Side-chain changes in a minibinder against a MarR-type protein

The target is an HTH marR-type domain-containing protein from Alphaproteobacteria.

Target sequence: MEAKTSEQPRRARGCTAMRLRKAARRVTQIYDRHLEATGLTITQYGVLANLLVAGRVAIGGLAEQLLMDPTTLTRNLQPLHRKGLVVIEPDRRDRRVRWVSLSDAGRQTFENARPAWREAQNHVRKLIGDDETAALHDTLDYVLERFAE

Starting binder sequence: MSEREIEREVKKAAHRLQDAAARSIRRALRETKDKRERKRIVRKDGRRLKKKYVRRLRRKVGDHEPAIQELLDALSPDELEFLMGLVF

Here is the predicted structure of the unmutated complex.
């Protein structure tokens, strides 16, 4: 019977940032393909979802909640605003502050897109497995918490 | 009740369910600092809200299985976890 030995932790090799960026690109492509007929990207779907939960929010606060570069958020808001899916209003006291909220049409578009989003979720689970997807989510949640310290 | 009328009632119920869930999330964010406790509170609220709105929908449309399932899908575990993850 072999004695149980204590080993040093496994040291990961390679670039963490590049692994994450490649994985994010690939998963984004999966979600965007499923959402194509809805007229939304996964990023835009996430913006609408955030507004559903948060209600009326300043653009700066929205960017912070989404961990998104403000310039990128502004670019994603333009087509949504042009389509009437979000409402953008200047603050009455400080005109440099802009408020964003979900319009009735934006809510309807978000709700209509939910089945396509669910199919993208299912596609990912099929590709890597239910247990592996759950473990991935747990690891990403841990990482995000540690990076926020 | 016609199928069109049932569809309208399901959409109305789903909107109200989602609004109630959003309020629960916002309340947990304001009142609780611990992320794990926030999620626990919202998950408990979500189960209670689904039961409440299913009961209300059933009073209006009966035991219409497709309508009940559509309402439940409006706040499935996947949807609730997604919404919480955006804010918490």
């Amino acid at each position: 019977m072999e004695a149980k030995t204590s080993e040093q932790p496994r040291r990961a090799r390679g670039c963490t940032a590049m692994r994450l960026r490649k994985a994010a690109r690939r998963v984004t492509q999966i979600y965007d393909r499923h959402l194509e007929a809805t007229g939304l990207t996964i990023t835009q779907y996430g913006v609408l979802a955030n507004l559903l939960v948060a209600g009326r929010v300043a653009i700066g606060g929205l960017a912070e909640q989404l961990l998104m570069d403000p310039t990128t958020l502004t670019r994603n808001l333009q087509p949504l605003h042009r389509k009437g899916l979000v409402v953008i209003e200047p603050d009455r006291r400080d005109r440099r502050v802009r408020w964003v909220s979900l319009s009735d049409a934006g809510r309807q578009t978000f709700e209509n897109a939910r089945p396509a989003w669910r199919e993208a979720q299912n596609h990912v689970r099929k590709l890597i497995g239910d247990d592996e997807t759950a473990a991935l989510h747990d690891t990403l949640d841990y990482v995000l918490e540690r990076f926020a310290e | 009740m016609s199928e069109r009328e049932i569809e309208r009632e399901v959409k109305k119920a789903a909107h109200r369910l989602q609004d109630a869930a959003a309020r629960s999330i916002r309340r947990a964010l304001r009142e609780t600092k611990d992320k794990r406790e926030r999620k626990r509170i919202v998950r408990k609220d979500g189960r209670r809200l689904k039961k409440k709105y299913v009961r209300r929908l059933r009073r209006k449309v009966g035991d219409h299985e497709p309508a009940i399932q559509e309402l439940l899908d409006a706040l499935s575990p996947d949807e609730l976890e997604f919404l919480m993850g955006l804010v918490f």

All structures and outcomes here are computed predictions, and none comes from an experiment.

What does Ala22→Pro do in the binder's first helix? Predicted affinity decreases sharply relative to the starting design, which is the reference until a mutant outperforms it. Ala22 only grazes target Leu52 and Val53, yet with proline no reliable binding arrangement emerges. Proline lacks a backbone amide hydrogen and probably disrupts the helix.

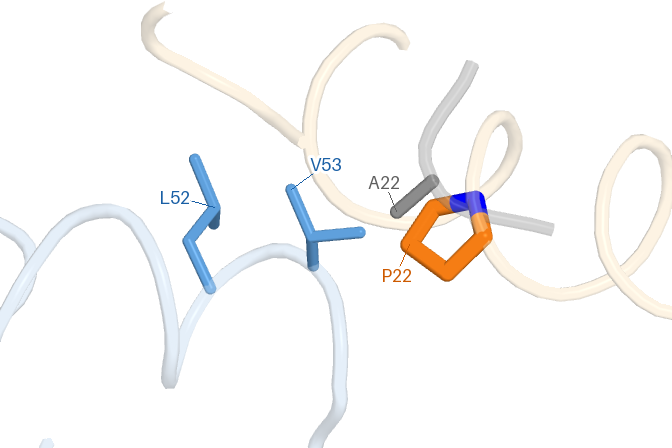
Ala22→Pro is laid onto the earlier design's pose, with the old side chain gray, the new one orange, and target Leu52 and Val53 blue. These views use one predicted model apiece and draw its polar contacts as dashes; only those that persist from model to model count as bonds in the text.

How does Arg26→Phe fare, a turn further along? It is expected to reduce affinity. A hydrogen bond to the target's Val53 backbone gives way to packing against Val53 and Ala54. The binder shifts and gains contacts elsewhere, but its His15 leaves target Glu111 and its Asp78 leaves target Trp117.

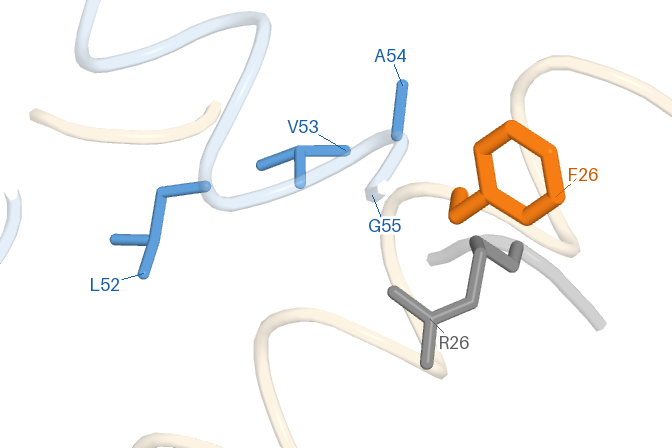
Arg26→Phe is shown with target Leu52, Val53 and Ala54.

What about Arg26→Ile + Ala74→Gly? The pair is predicted to be neutral. Ile26 only brushes target Val53, while position 74, in the binder's third helix, stays in marginal contact with target Arg114. Arg26's hydrogen bond thus seems dispensable, suggesting that phenylalanine's trouble is its bulky ring.

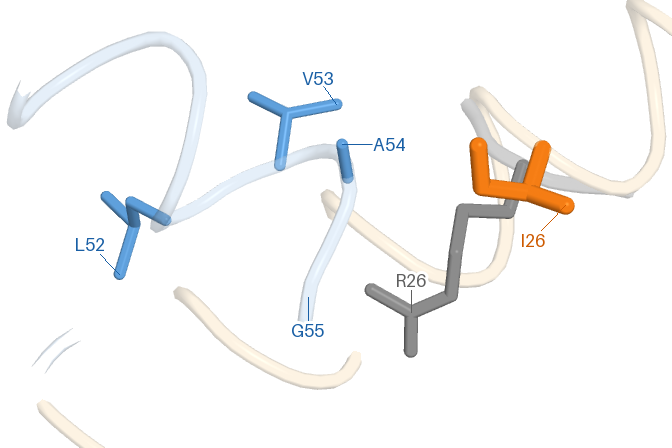
Arg26→Ile is shown with target Leu52, Val53 and Ala54.

What follows from Leu86→Arg in the fourth helix? Predicted affinity is about the same. Arginine keeps leucine's packing against target Ala49 and Asn50, presumably through its long hydrocarbon stem. Added hydrogen bonds, including one to the target's Gly46 backbone, bring no net gain.

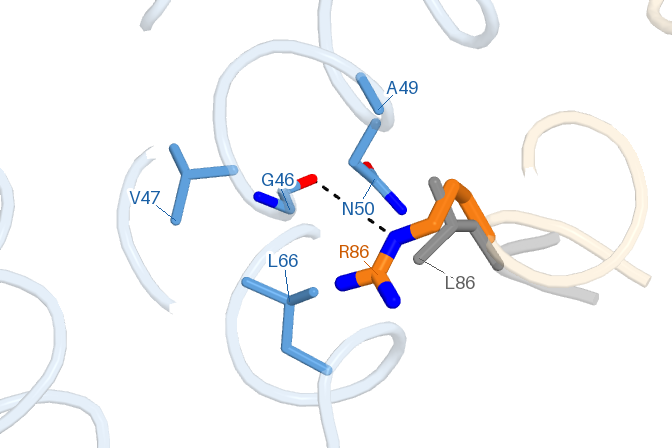
Leu86→Arg appears beside target Gly46, Ala49 and Asn50.

How does Arg26→Gln + Asp73→Ser compare? This mutant is also predicted to be neutral. Glutamine preserves the hydrogen bond to the target's Val53 backbone and rests against that residue, while Ser73 bonds through its own backbone to target Arg118. Neither original charge appears essential.

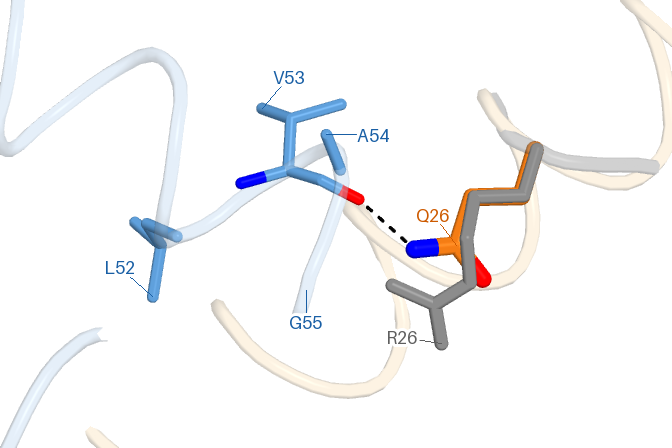
Arg26→Gln appears beside target Leu52, Val53 and Ala54.

What happens with Asp78→Ala in the fourth helix? The modelled interface deteriorates. Asp78 lies against target Trp117 and forms a salt bridge with target Arg125, whereas the mutant cannot be placed with confidence. Losing that charge pair is a plausible cause.

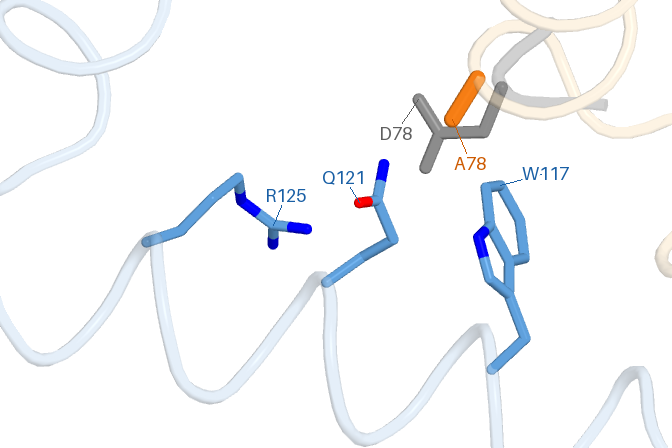
Asp78→Ala is drawn with target Trp117, Gln121 and Arg125.

What is the effect of Ile25→Lys + Phe82→Leu? The pair is predicted to be strongly deleterious. In the reference, Ile25 touches target Val53, and Phe82 nestles among target Tyr45, Ala49 and Trp117. The mutant has no dependable bound structure. A charge beside valine or a missing aromatic ring could each do harm, but their effects cannot be separated.

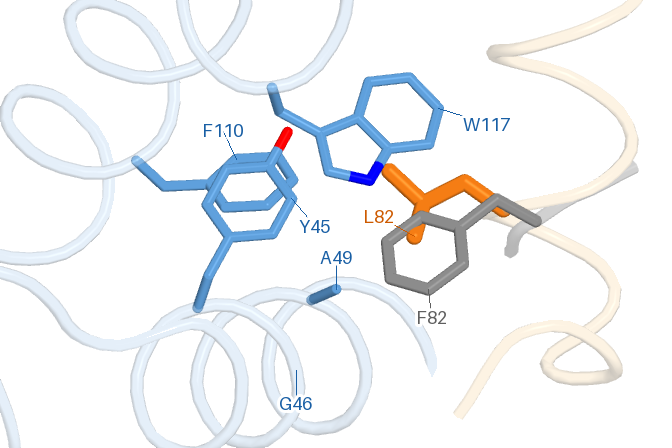
Phe82→Leu is drawn with target Tyr45, Ala49 and Trp117.

Where does Ala22→Leu lead? Predicted affinity decreases. Leucine turns alanine's glancing contact with target Leu52 and Val53 into real packing, but binder His15 loses its packing against target Arg107 and Glu111 and its hydrogen bond to the latter. The larger side chain may nudge the first helix out of place.

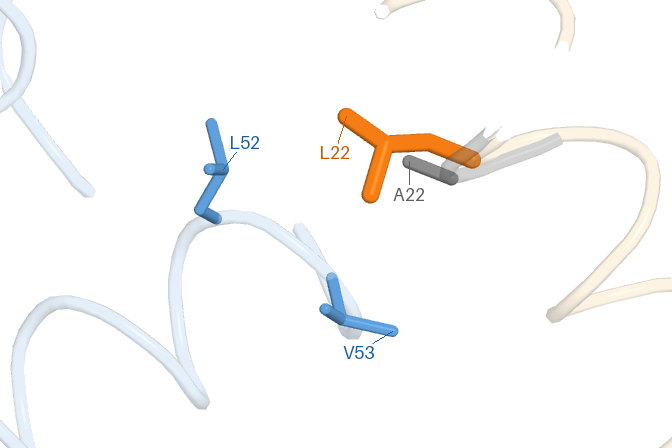
Ala22→Leu is shown with target Leu52 and Val53.

Does Asp19→Ser, in the same helix, make a difference? It is predicted to be neutral. The salt bridge to target Arg107 becomes a hydrogen bond. New hydrogen bonds from binder Gln18 to target Arg114 and from binder Arg26 to the target's Leu52 backbone may compensate.

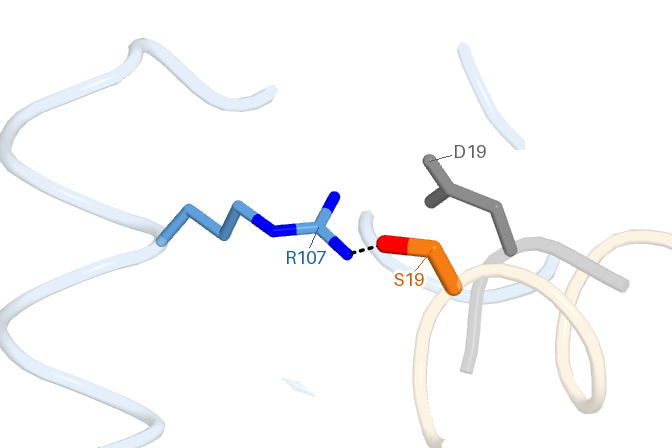
Asp19→Ser is shown with target Arg107.

What does Ala22→Phe bring? It is expected to reduce affinity. The ring lies against target Leu52 and Val53, but binder His15, Glu79 and Leu86 lose packing against target Glu111, Trp117 and Asn50, respectively. As with leucine, extra bulk here seems to cost contacts elsewhere.

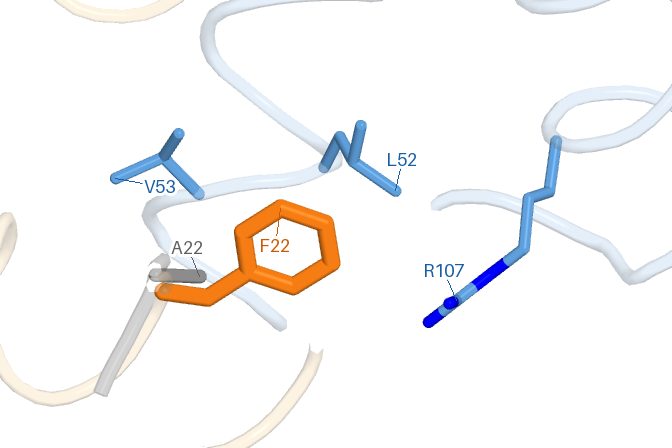
Ala22→Phe appears with target Leu52, Val53 and Arg107.

How does the interface respond to Leu86→Tyr? The modelled interface deteriorates. Tyrosine reaches target Gly46 and Leu66, and its backbone bonds to target Asn50, but leucine's packing against Ala49 and Asn50 is gone. Arginine retains that packing, so a flexible chain may fit better than a rigid ring.

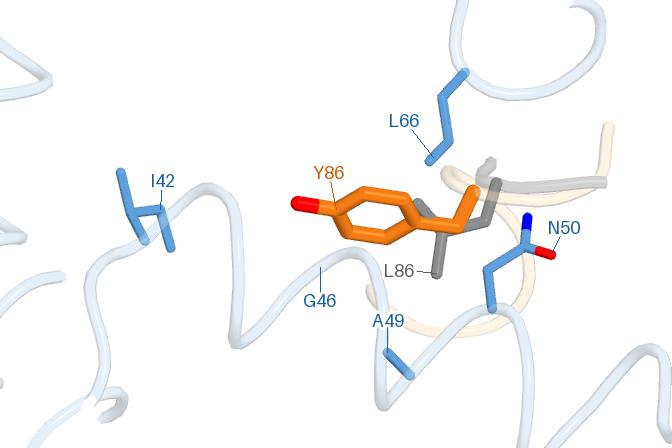
Leu86→Tyr appears with target Gly46, Ala49, Asn50 and Leu66.

What comes of Asp73→Glu? Predicted affinity is essentially unchanged. Aspartate scarcely reaches target Arg114 and Arg118, while the longer glutamate forms a salt bridge and a backbone hydrogen bond with Arg118. These contacts do not explain the absence of a gain.

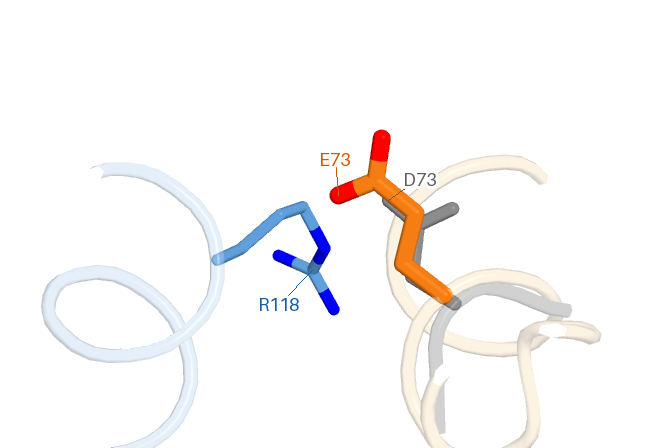
Asp73→Glu is drawn with target Arg118.

What does Gln18→Glu do in the first helix? It is expected to enhance affinity, and this mutant becomes the reference. Glutamine only skims target Arg107, Glu111 and Arg114, whereas the similarly sized glutamate forms salt bridges with both arginines. Their attraction apparently outweighs repulsion from nearby Glu111.

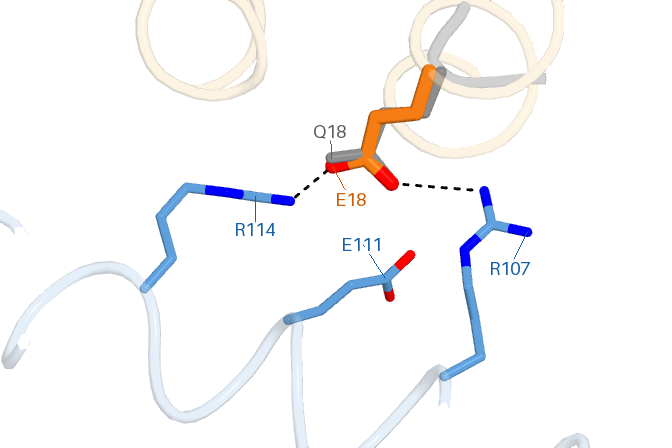
Gln18→Glu is drawn with target Arg107, Glu111 and Arg114.

How does Glu18→Lys + Asp78→Asn compare with this new reference? Predicted affinity decreases steeply, and no trustworthy binding mode is found. Lysine puts a positive charge where Glu18 pairs with target Arg107 and Arg114, and asparagine removes the charge facing target Arg125. Both changes could contribute, in unknown shares.

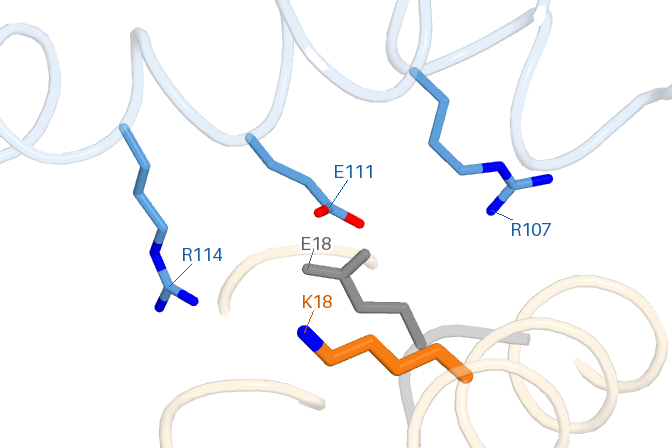
Glu18→Lys is shown with target Arg107, Glu111 and Arg114.

What about Phe82→Trp in the fourth helix? It is predicted to be strongly deleterious. Tryptophan keeps phenylalanine's contacts with target Tyr45, Ala49 and Trp117 and adds Gly46, so the contacts alone offer no explanation. The double ring may be too large for the site.

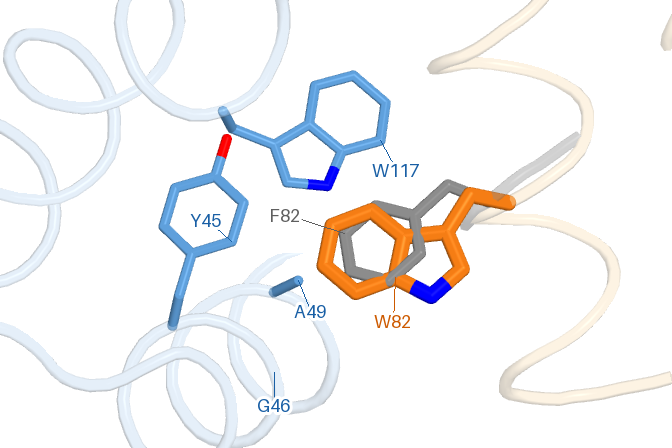
Phe82→Trp is shown with target Tyr45, Gly46, Ala49 and Trp117.

What results from Leu29→Arg + Leu86→Met? The modelled interface improves, and both changes join Glu18 in the reference. Leu29, in the first helix, has no lasting contact with the target, while Arg29 lightly touches target Ala54 and Gln65. Met86 keeps leucine's contacts with target Ala49 and Asn50 and adds packing against Gly46. Its flexible, nonpolar chain may follow this surface more closely, but neither change can be credited alone.

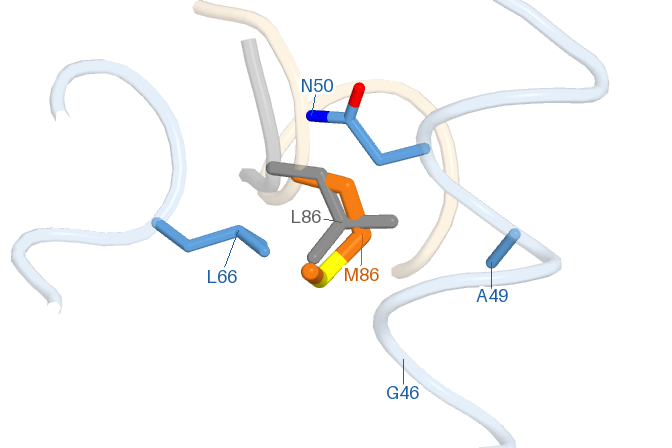
Leu86→Met appears beside target Gly46, Ala49 and Asn50.

How does Glu79→Met fare in the fourth helix? Predicted affinity increases, and the change is carried into the reference. Glu79 lies against target Arg114 and forms a salt bridge with it. Methionine gives up the bridge but packs against target Phe110 and Trp117 as well as Arg114. Covering this aromatic patch seems worth more than the charge pair and the packing that binder Asp73 loses against target Arg118.

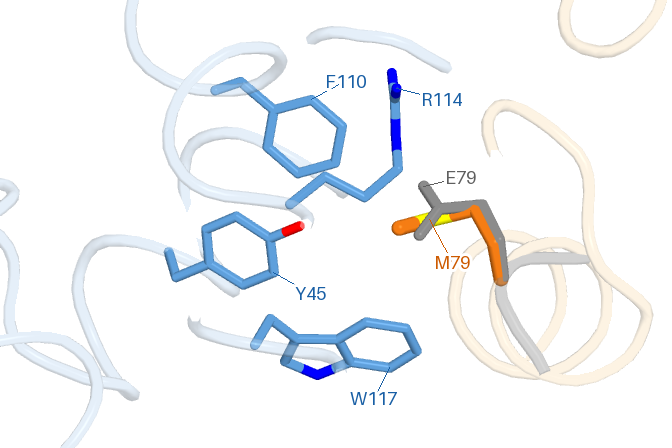
Glu79→Met appears beside target Phe110, Arg114 and Trp117.

What happens with His15→Asp + Val87→Met? The pair is predicted to be neutral, so the reference stays. Asp15 keeps the backbone hydrogen bond to target Arg107 and adds a salt bridge, but places a like charge beside target Glu111, histidine's hydrogen-bond partner. These effects may cancel. Met87 covers target Val53 and Ala54 as valine does, and new contacts elsewhere, including a salt bridge from binder Lys11 to target Glu111, yield no overall advantage.

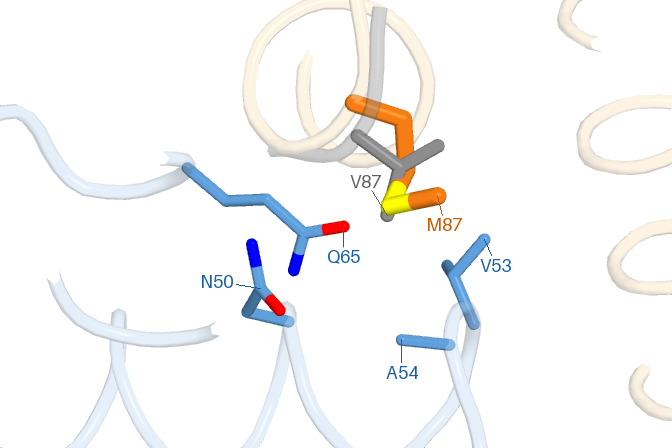
Val87→Met is drawn with target Val53 and Ala54.

The best design overall carries Gln18→Glu + Leu29→Arg + Glu79→Met + Leu86→Met. Its interface is modelled with confidence, and its predicted affinity is far higher than that of the starting design.

Final binder sequence: MSEREIEREVKKAAHRLEDAAARSIRRARRETKDKRERKRIVRKDGRRLKKKYVRRLRRKVGDHEPAIQELLDALSPDMLEFLMGMVF

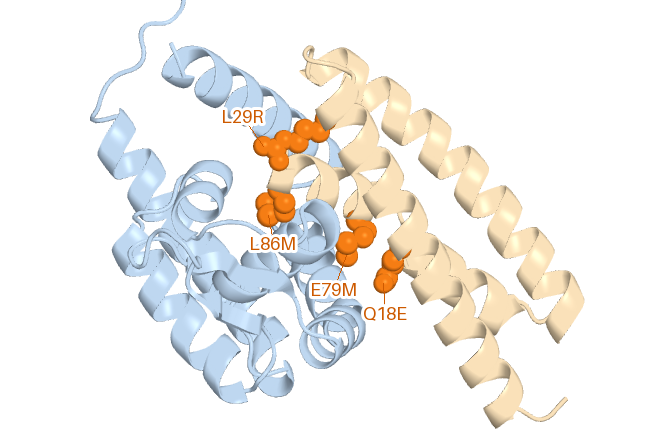
The whole final complex shows the target in pale blue, the binder in pale orange, and side chains that differ from the start as orange spheres.

The predictions favor a binder whose fourth helix presents a closely fitted nonpolar face. That means phenylalanine at 82 against target Tyr45, Ala49 and Trp117, methionine at 79 over target Phe110 and Trp117, and a flexible chain such as methionine at 86 along target Gly46, Ala49 and Asn50. Binder Leu83 and Val87, with Ile25 from the first helix, surround target Val53.

Around this core, the predictions favor acidic side chains at 18, facing target Arg107 and Arg114, and at 78, facing target Arg125. Binder positions 15, 19 and 73 appear more tolerant, and added salt bridges do not always help. Position 22 does best as a small, helix-friendly alanine. The changes to avoid are proline or bulk at 22, aromatic rings at 26 and 86, tryptophan at 82, and removal of the acid at 78.